A nanobody against an Oxalobacter thiol:disulfide interchange protein

The surface covered by this nanobody joined the target's N-terminal loop, the edge of a sheet with its turn, and a helix bearing leucines and charged residues. The target was a thiol:disulfide interchange protein from Oxalobacter, or possibly one domain of it. Nothing here was measured: every structure and outcome is a prediction.

Target sequence: MEKIGLPKELAIKIVKGDGKRVIALFADPNCHYCQQFEKNLEDVNNVTVYVFPYNILSVDSMHLSHAIWCSPDPAKAWENWMLRKERPDAPSAECVFPNDKILELGAELKVRATPTIYFADGSRVEGAIPAQGMEEKFAAIQSA

Starting nanobody: EVQLVESGGGLVQAGGSLRLSCVASGIGANIYFMAWYRQPPGNERDWVATIIRDTTVYADSVKGRFTVSRDNAKNTLYLQMNSLEPEDTATYYCWDFANDIWGQGTLVTVSS

Structure prediction before any mutation:
């Protein structure tokens, strides 16, 4: 029995521009700092974001992530909620959201705050890092 | 232009050990956020292990038997597989998070 799926199967994939710079994001949809980070990302282009809905704040977070995950376009549903508070329709009874697997992955990685952002060099940042900070991280990784 | 090349697969008897290698090459190659998967014959690819810098996580089916390690000087990721069982028979792949690419795979056959 699989206990931990890896990023693609447990993540919502969001591609901006050419998508060449990749991050993994652990975020709770009701976390204020996660919502601020989503706003900061509007000024960052050419990035692929793998969002792991990490529902540690409330039961509503889990329900919201479930609806987003099960929507016809999870990436758009995530952005609509995080930026504009547009709640998606309730999920069908047949659509399963892997909440426990994502929580287990975050626990094993010792993710204790949201947002937590992993960069391609394996470094991580906790908090709503501004767009300029993102660009500095990407530049440092590119030159390494 | 990043490439991943797995090697070290082969035939081994149950209870044996094998070490797989994944060599990353090309501009932009790094081995800090990597995973091992395996595809048993006729089945889907299953997650085996992930390494993010110095943190490793493993699928329950391999915990205690498999170990991921890294040699930064050789840009190489290793999978040490001990106490092998016939159920471990699969083609093993490494996967690079940064570039979203797979290697070609290396076949491991565990005979009883």
């Amino acid at each position: 029995m699989e206990k931990i799926g890896l990023p693609k199967e447990l993540a919502i994939k969001i591609v901006k521009g050419d998508g060449k710079r990749v991050i993994a994001l652990f975020a709770d949809p009701n976390c204020h700092y996660c919502q601020q980070f989503e706003k900061n990302l509007e000024d960052v282009n050419n990035v692929t974001v793998y969002v792991f809905p990490y529902n540690i704040l409330s039961v509503d977070s889990m329900h919201l992530s479930h609806a987003i995950w099960c929507s016809p376009d999870p990436a758009k549903a995530w952005e609509n909620w995080m930026l504009r508070k547009e709640r998606p329709d309730a999920p069908s009874a047949e659509c399963v959201f892997p909440n426990d697997k994502i929580l287990e992955l975050g626990a094993e990685l010792k993710v204790r705050a949201t947002p937590t952002i992993y960069f391609a060099d394996g470094s991580r940042v906790e908090g709503a890092i501004p767009a300029q900070g993102m660009e500095e991280k990407f530049a440092a990784i590119q030159s390494a | 232009e990043v490439q991943l090349v797995e090697s070290g697969g082969g035939l081994v008897q149950a209870g044996g050990s094998l070490r797989l290698s994944c060599v990353a090459s090309g501009i932009g190659a790094n081995i800090y956020f990597m995973a091992w998967y395996r595809q048993p014959p006729g089945n889907e690819r299953d997650w085996v292990a992930t390494i993010i810098r110095d943190t490793t996580v493993y699928a329950d089916s391999v915990k205690g038997r498999f170990t991921v390690s890294r040699d930064n000087a050789k840009n190489t990721l290793y999978l040490q597989m001990n106490s092998l069982e016939p159920e471990d028979t699969a083609t093993y792949y490494c996967w690079d998070f940064a570039n979203d690419i797979w290697g070609q795979g290396t076949l491991v056959t565990v005979s009883s």

Numbering is sequential along each chain and follows no antibody scheme. All substitutions were in the binder, and each candidate was made from, and compared with, the running best, initially the starting nanobody.

The first candidate combined p.Phe33Tyr, p.Thr55Ala and p.Asn99Lys. Phe33 in CDR1 had grazed target Tyr118, Phe119 and Ala120, Thr55 in CDR2 had rested on target Leu109, and Asn99 in CDR3 had no steady partner. It was far inferior by the score. No reliable pose emerged, leaving the cause open.

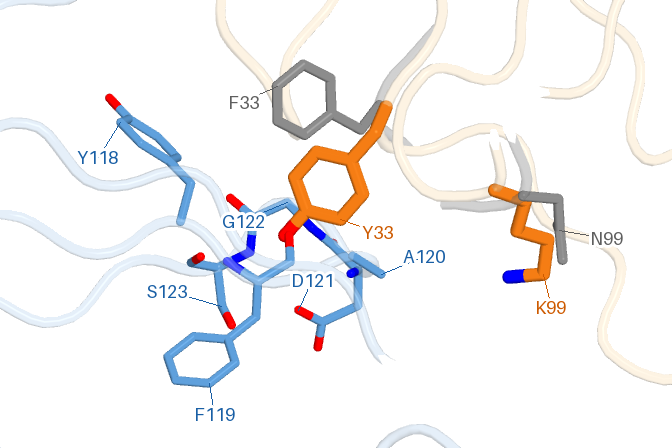
p.Phe33Tyr and p.Asn99Lys overlaid on the earlier pose near target Tyr118 to Ser123, with old side chains gray, new ones orange and target residues blue. The close-ups each come from a single predicted structure, whose polar contacts are dashed; the discussion ignores those that don't recur across predictions.

Next, p.Phe33Tyr was paired with p.Ile31Leu, at a CDR1 position without steady target contact. This much better predicted binder became the running best. Tyr33 hydrogen-bonded to the backbone of target Ile4 and lay against Phe119, Ala120 and Gly122, while Leu31 remained free. The pose shifted: binder Tyr37, Trp47 and Thr50 gained hydrogen bonds to the target's Gly5 backbone, although some packing against target Leu109 and Asp121 was lost. The added hydroxyl plausibly anchored the N-terminal loop, though it had not sufficed in the first candidate and Leu31 may have contributed.

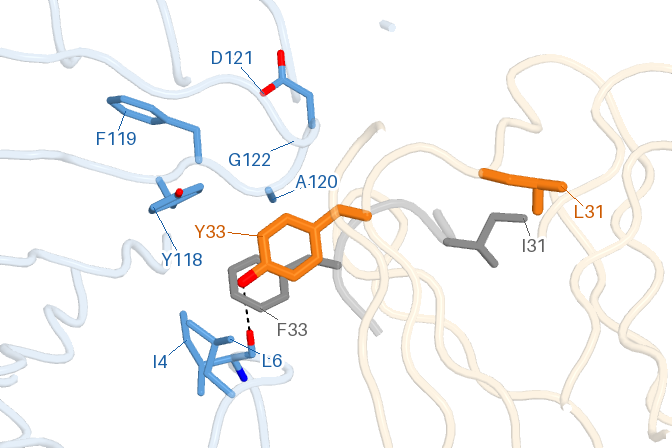
p.Phe33Tyr and p.Ile31Leu with target Ile4, Leu6 and Tyr118 to Gly122.

Then p.Tyr33Phe removed that hydroxyl, while p.Ile52Tyr enlarged a CDR2 residue nestled against target Tyr118 and Gly122. The result was a far poorer predicted binder, with no dependable placement. A missing hydrogen bond or crowding at position 52 could explain it.

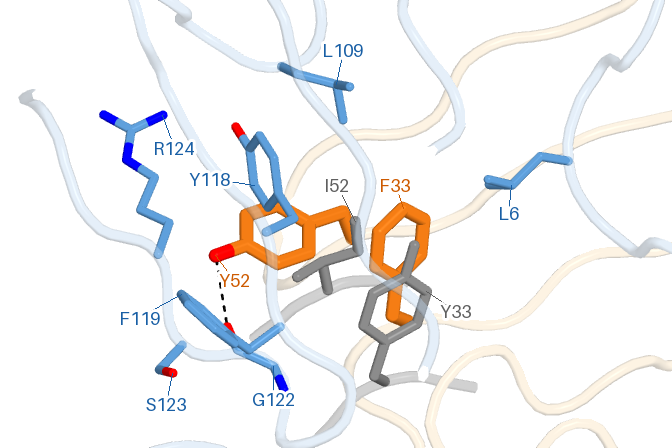
p.Tyr33Phe and p.Ile52Tyr with target Leu109, Tyr118 and Gly122.

Another candidate joined p.Tyr33Phe, at the link to target Ile4, with p.Ala29Val and p.Asn99Lys, where neither old residue had a steady partner. By the score it was greatly inferior. Its pose was uncertain, and suspicion fell on the hydroxyl, since only Tyr33 had been engaged.

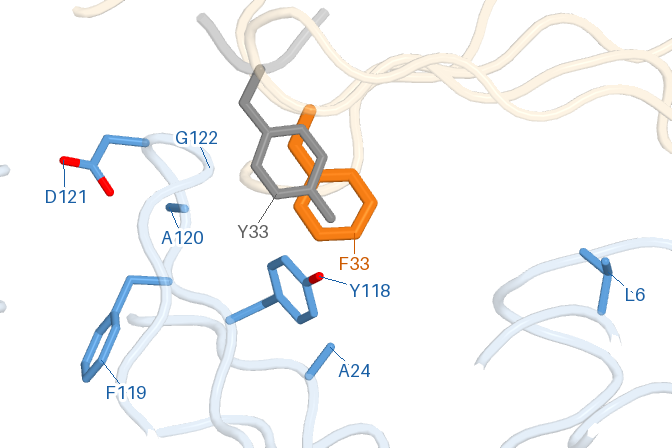
p.Tyr33Phe beside target Phe119, Ala120 and Gly122.

The pair p.Thr55Phe and p.Ala98Gly altered the contact with target Leu109 and a CDR3 alanine that touched target Ala120 and shared a backbone hydrogen bond with it. Predicted binding was much poorer, and the complex was unresolved. The ring may have been too bulky, or glycine may have loosened the loop.

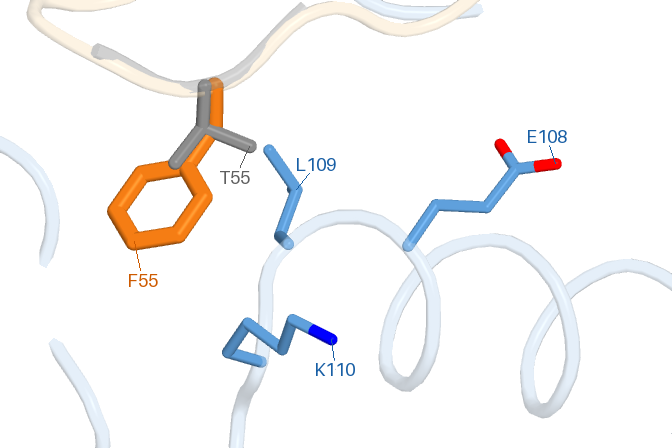
p.Thr55Phe near target Glu108, Leu109 and Lys110.

Together, p.Tyr32Lys, p.Tyr33Lys and p.Arg53Leu replaced Tyr32, which skimmed target Asp121 and Gly122, the Ile4-bonded Tyr33, and CDR2 Arg53, which bonded to the target's Asp121 backbone. This candidate proved far inferior by the score and lacked a credible pose. Leucine's side chain cannot hydrogen-bond, and lysine probably substituted badly for a flat ring.

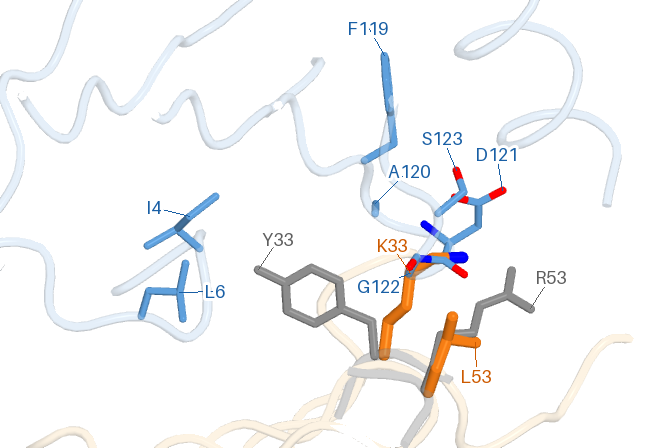
p.Tyr33Lys and p.Arg53Leu overlaid on the earlier pose near target Ile4 and Phe119 to Ser123.

With p.Tyr33Ile and p.Ile52Pro, two residues flanking target Gly122 changed. A much poorer predicted binder resulted, without a settled orientation. Isoleucine could not reproduce the bond to target Ile4, and proline may have distorted CDR2.

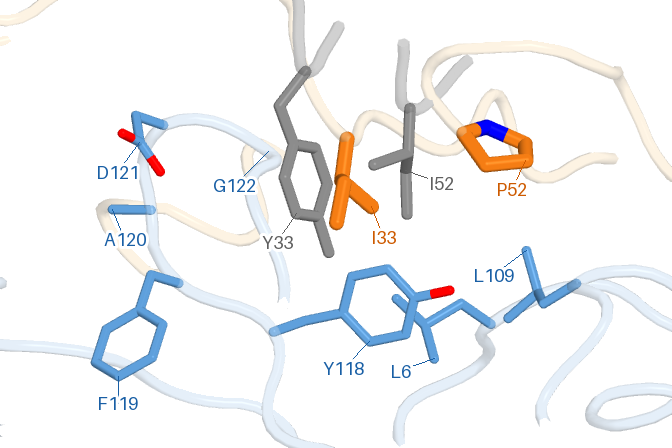
p.Tyr33Ile and p.Ile52Pro with target Leu109 and Tyr118 to Gly122.

In CDR2, p.Thr50Leu replaced a hydrogen-bond partner of target Gly5, and p.Val57Gln a valine lying against target Leu105, Glu108 and Leu109. The combination was heavily inferior by the score. No trustworthy pose was found; perhaps leucine suited the polar backbone badly, or glutamine the leucine patch.

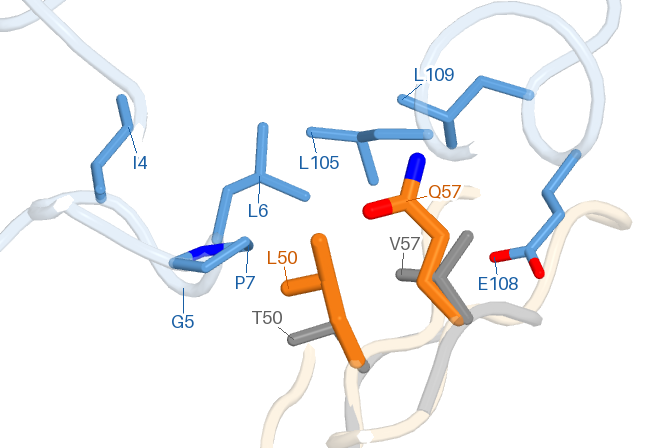
p.Val57Gln and p.Thr50Leu overlaid on the earlier pose near target Gly5, Leu105, Glu108 and Leu109.

The next candidate took p.Tyr32Trp, at the light contact with target Asp121 and Gly122, and p.Thr50Ser, beside target Gly5. It was a far poorer predicted binder and could not be placed reliably. Serine kept a hydroxyl, so threonine's methyl may have mattered, or tryptophan may have fitted badly.

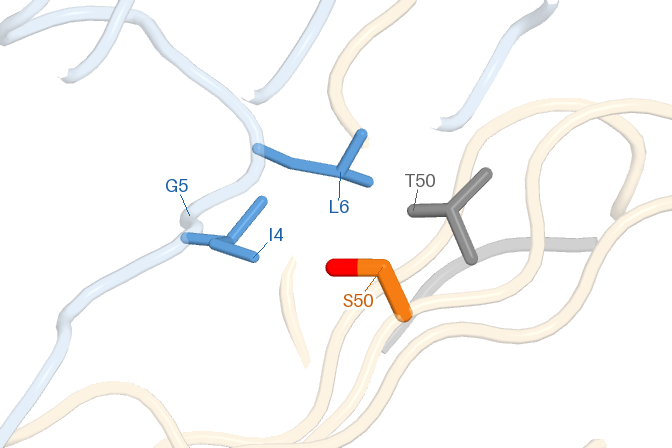
p.Thr50Ser beside target Ile4, Gly5 and Leu6.

Both p.Ile52Val and p.Arg53Gly shortened side chains touching target Gly122, which also met target Tyr118 and Asp121, respectively. The score marked this candidate as much inferior. Its pose was indeterminate, possibly because CDR2 no longer filled the space over the turn.

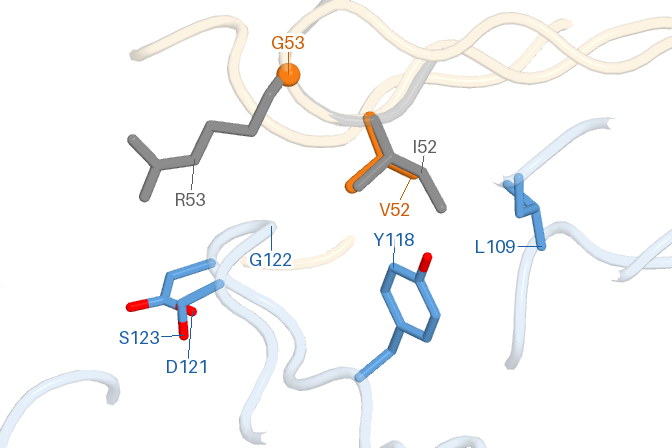
p.Ile52Val and p.Arg53Gly overlaid on the earlier pose near target Tyr118, Asp121 and Gly122.

Next came p.Ala29Val, at a CDR1 site without steady contact, and p.Thr55Ile, against target Leu109. Superior by the score, this candidate became the running best. Ile55 reached target Lys110 as well as Leu109, while Val29 stayed unengaged. Binder Asp100 gained a salt bridge to target Lys3, and Tyr33 lost its packing against target Phe119. Isoleucine keeps threonine's branching but is nonpolar, which probably suited the leucine, though its effect was not isolated.

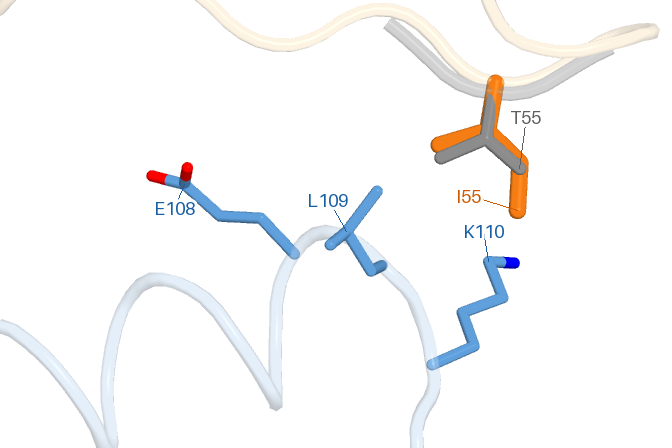
p.Thr55Ile near target Glu108, Leu109 and Lys110.

The substitutions p.Tyr33Thr, p.Arg53Asn and p.Val57Phe changed the contacts with target Ile4, the Asp121 and Gly122 backbone, and Glu108 and Leu109, respectively. They gave a much poorer predicted binder with no convincing pose. The shorter polar side chains may have fallen short of their partners, or phenylalanine may have crowded the helix.

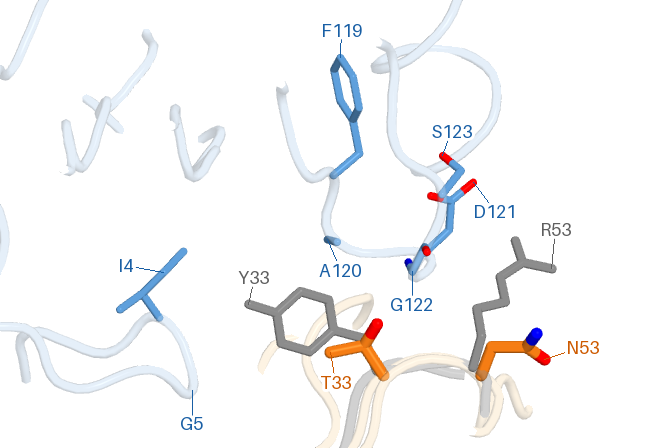
p.Tyr33Thr and p.Arg53Asn overlaid on the earlier pose near target Ile4, Asp121 and Gly122.

Around target Gly122, p.Tyr32Gln changed a glancing contact, p.Tyr33Ala the ring bonded to target Ile4, and p.Ile52Leu the neighbor of target Tyr118. This design was far inferior by the score, its placement unclear. Losing the Tyr33 ring and hydroxyl seemed the likeliest cause.

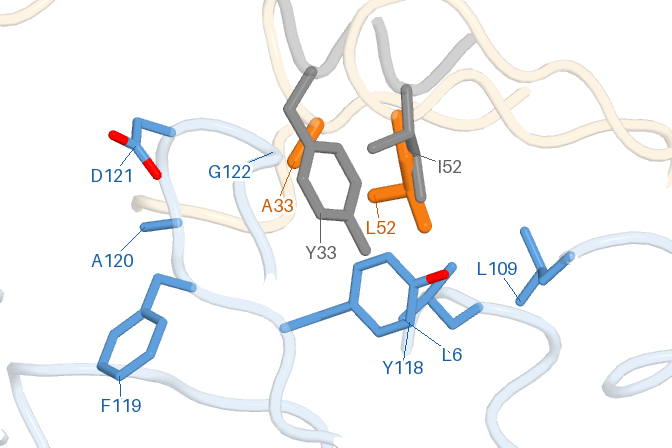
p.Tyr33Ala and p.Ile52Leu with target Leu109 and Tyr118 to Gly122.

Then p.Ile55Ala trimmed the side chain against target Leu109 and Lys110, alongside p.Asn99Lys at the unengaged CDR3 site. Predicted binding became far poorer, and no firm pose appeared. Alanine may have left the helix uncovered, but the first candidate had also carried both Ala55 and Lys99, so neither could be singled out.

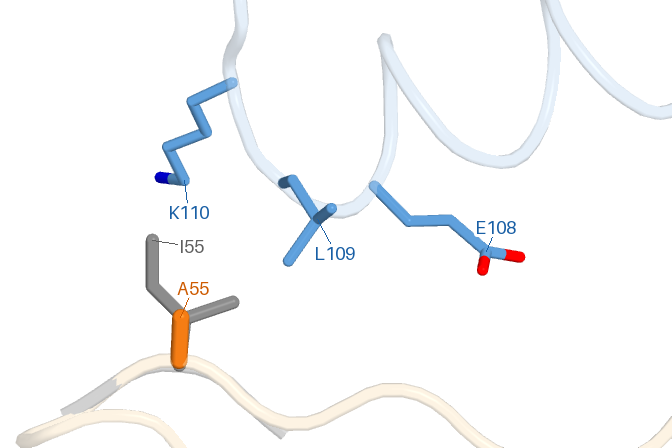
p.Ile55Ala overlaid on the earlier pose near target Glu108, Leu109 and Lys110.

A further candidate combined p.Gly28Asn and p.Asn99Lys, at sites lacking steady partners, with p.Tyr32Arg, where tyrosine brushed target Asp121 and Gly122. It was a better predicted binder and became the running best. Lys99 hydrogen-bonded to the backbone of the target's C-terminal Ala144, whereas Asn28 and Arg32 made no lasting contact. Binder Tyr37 and Ala98 gained packing against target Gly5 and Ala120, respectively. Lysine's reach may have helped, and the earlier losses with Lys99 probably reflected the accompanying substitutions.

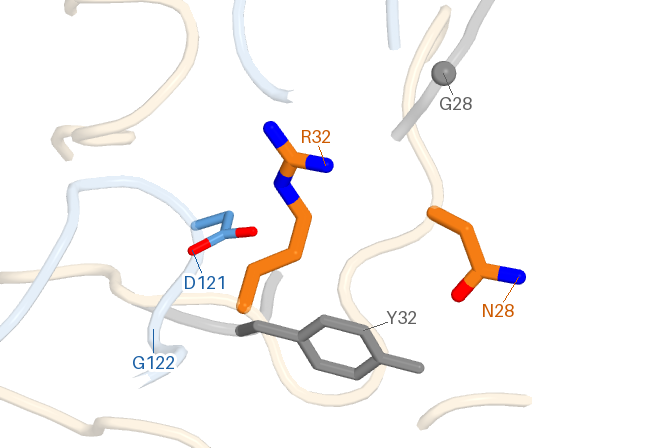
p.Tyr32Arg and p.Gly28Asn with target Asp121 and Gly122.

The set p.Tyr33Phe, p.Arg53Gly and p.Ala98Gly altered residues bonded to the target backbone at Ile4, Gly122 and Ala120, respectively. By the score, it was far inferior. The pose was unreliable, plausibly because side-chain hydrogen bonds vanished while the glycines made the loops more flexible.

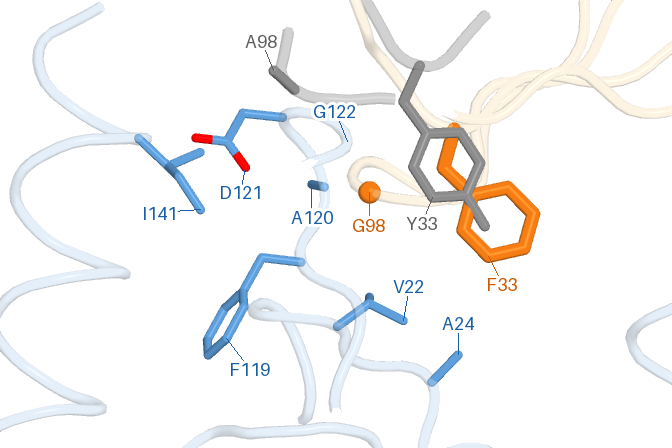
p.Tyr33Phe and p.Ala98Gly with target Val22, Ala120 and Gly122.

With p.Tyr33Leu and p.Trp95Tyr, the residue bonded to target Ile4 changed along with a CDR3 ring covering target Lys3 and Ile4. The candidate was a much poorer predicted binder and had no well-defined pose. Either substitution could have loosened the hold on the N-terminal loop.

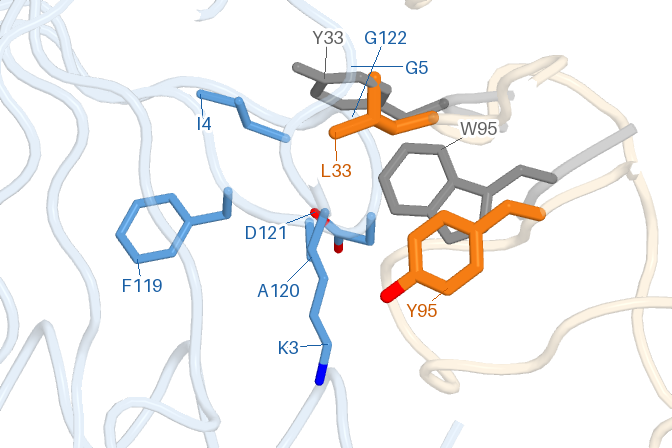
p.Tyr33Leu and p.Trp95Tyr with target Lys3, Ile4, Gly5 and Ala120.

The pair p.Ile52Val and p.Val57Ile removed a carbon beside target Tyr118 and Gly122 and added one beside target Leu105, Glu108 and Leu109. It was greatly inferior by the score, with no assured placement. The contacts did not explain so large a loss, though a tight fit at either site was possible.

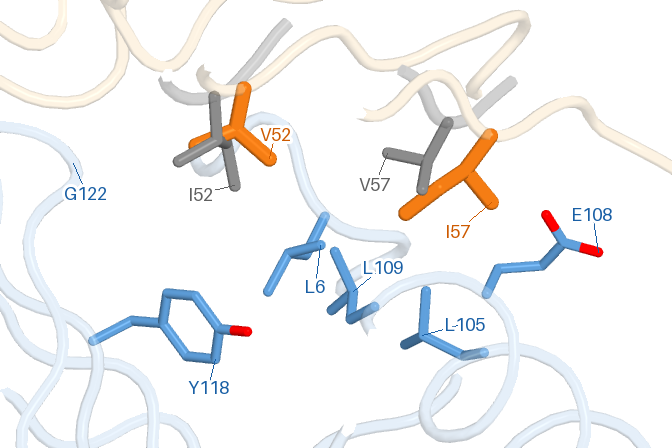
p.Val57Ile and p.Ile52Val with target Leu105, Glu108, Leu109, Tyr118 and Gly122.

The best design overall carried p.Gly28Asn, p.Ala29Val, p.Ile31Leu, p.Tyr32Arg, p.Phe33Tyr, p.Thr55Ile and p.Asn99Lys. It was a far better predicted binder than the starting nanobody, with a confidently modelled interface.

Final nanobody: EVQLVESGGGLVQAGGSLRLSCVASGINVNLRYMAWYRQPPGNERDWVATIIRDITVYADSVKGRFTVSRDNAKNTLYLQMNSLEPEDTATYYCWDFAKDIWGQGTLVTVSS

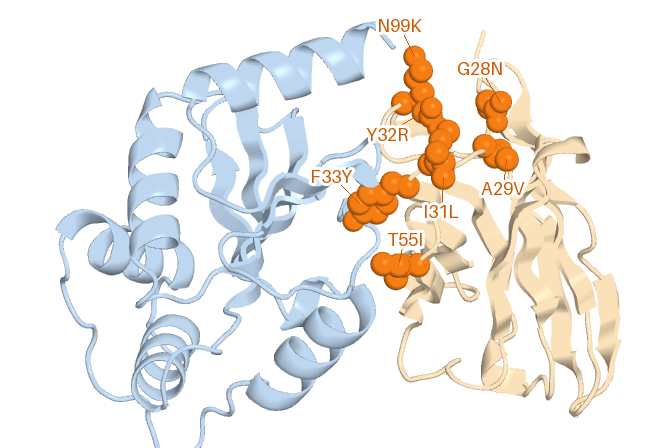
The whole final complex, with the target pale blue, the binder pale orange and side chains differing from the start as orange spheres.

Against this target, the predictions favored hydrogen bonds to exposed backbone. Binder Tyr33 bonded to target Ile4, and Tyr37, Trp47 and Thr50 to Gly5. Binder Arg53 and Ala98 held the target's turn at Gly122 and Ala120, and Lys99 reached its C-terminus. Medium-sized, branched nonpolar side chains suited the rest: binder Ile52 against target Tyr118, and Ile55 and Val57 against the helix around Leu109. The binder's aromatic Trp95 and Phe97 covered target Ile4. Complementary charges completed the interface, pairing binder Asp60 with target Lys101, Lys63 with Glu104 and Glu108, and Asp100 with Lys3.

The predictions disfavored replacing Tyr33, even with phenylalanine, putting alanine or phenylalanine at 55, and disturbing binder positions 50, 52, 53, 57, 95 or 98. Because substitutions always came in groups, these warnings remained inferences, best supported for Tyr33. Change was tolerated at binder positions 28, 29, 31 and 32, which made little or no target contact.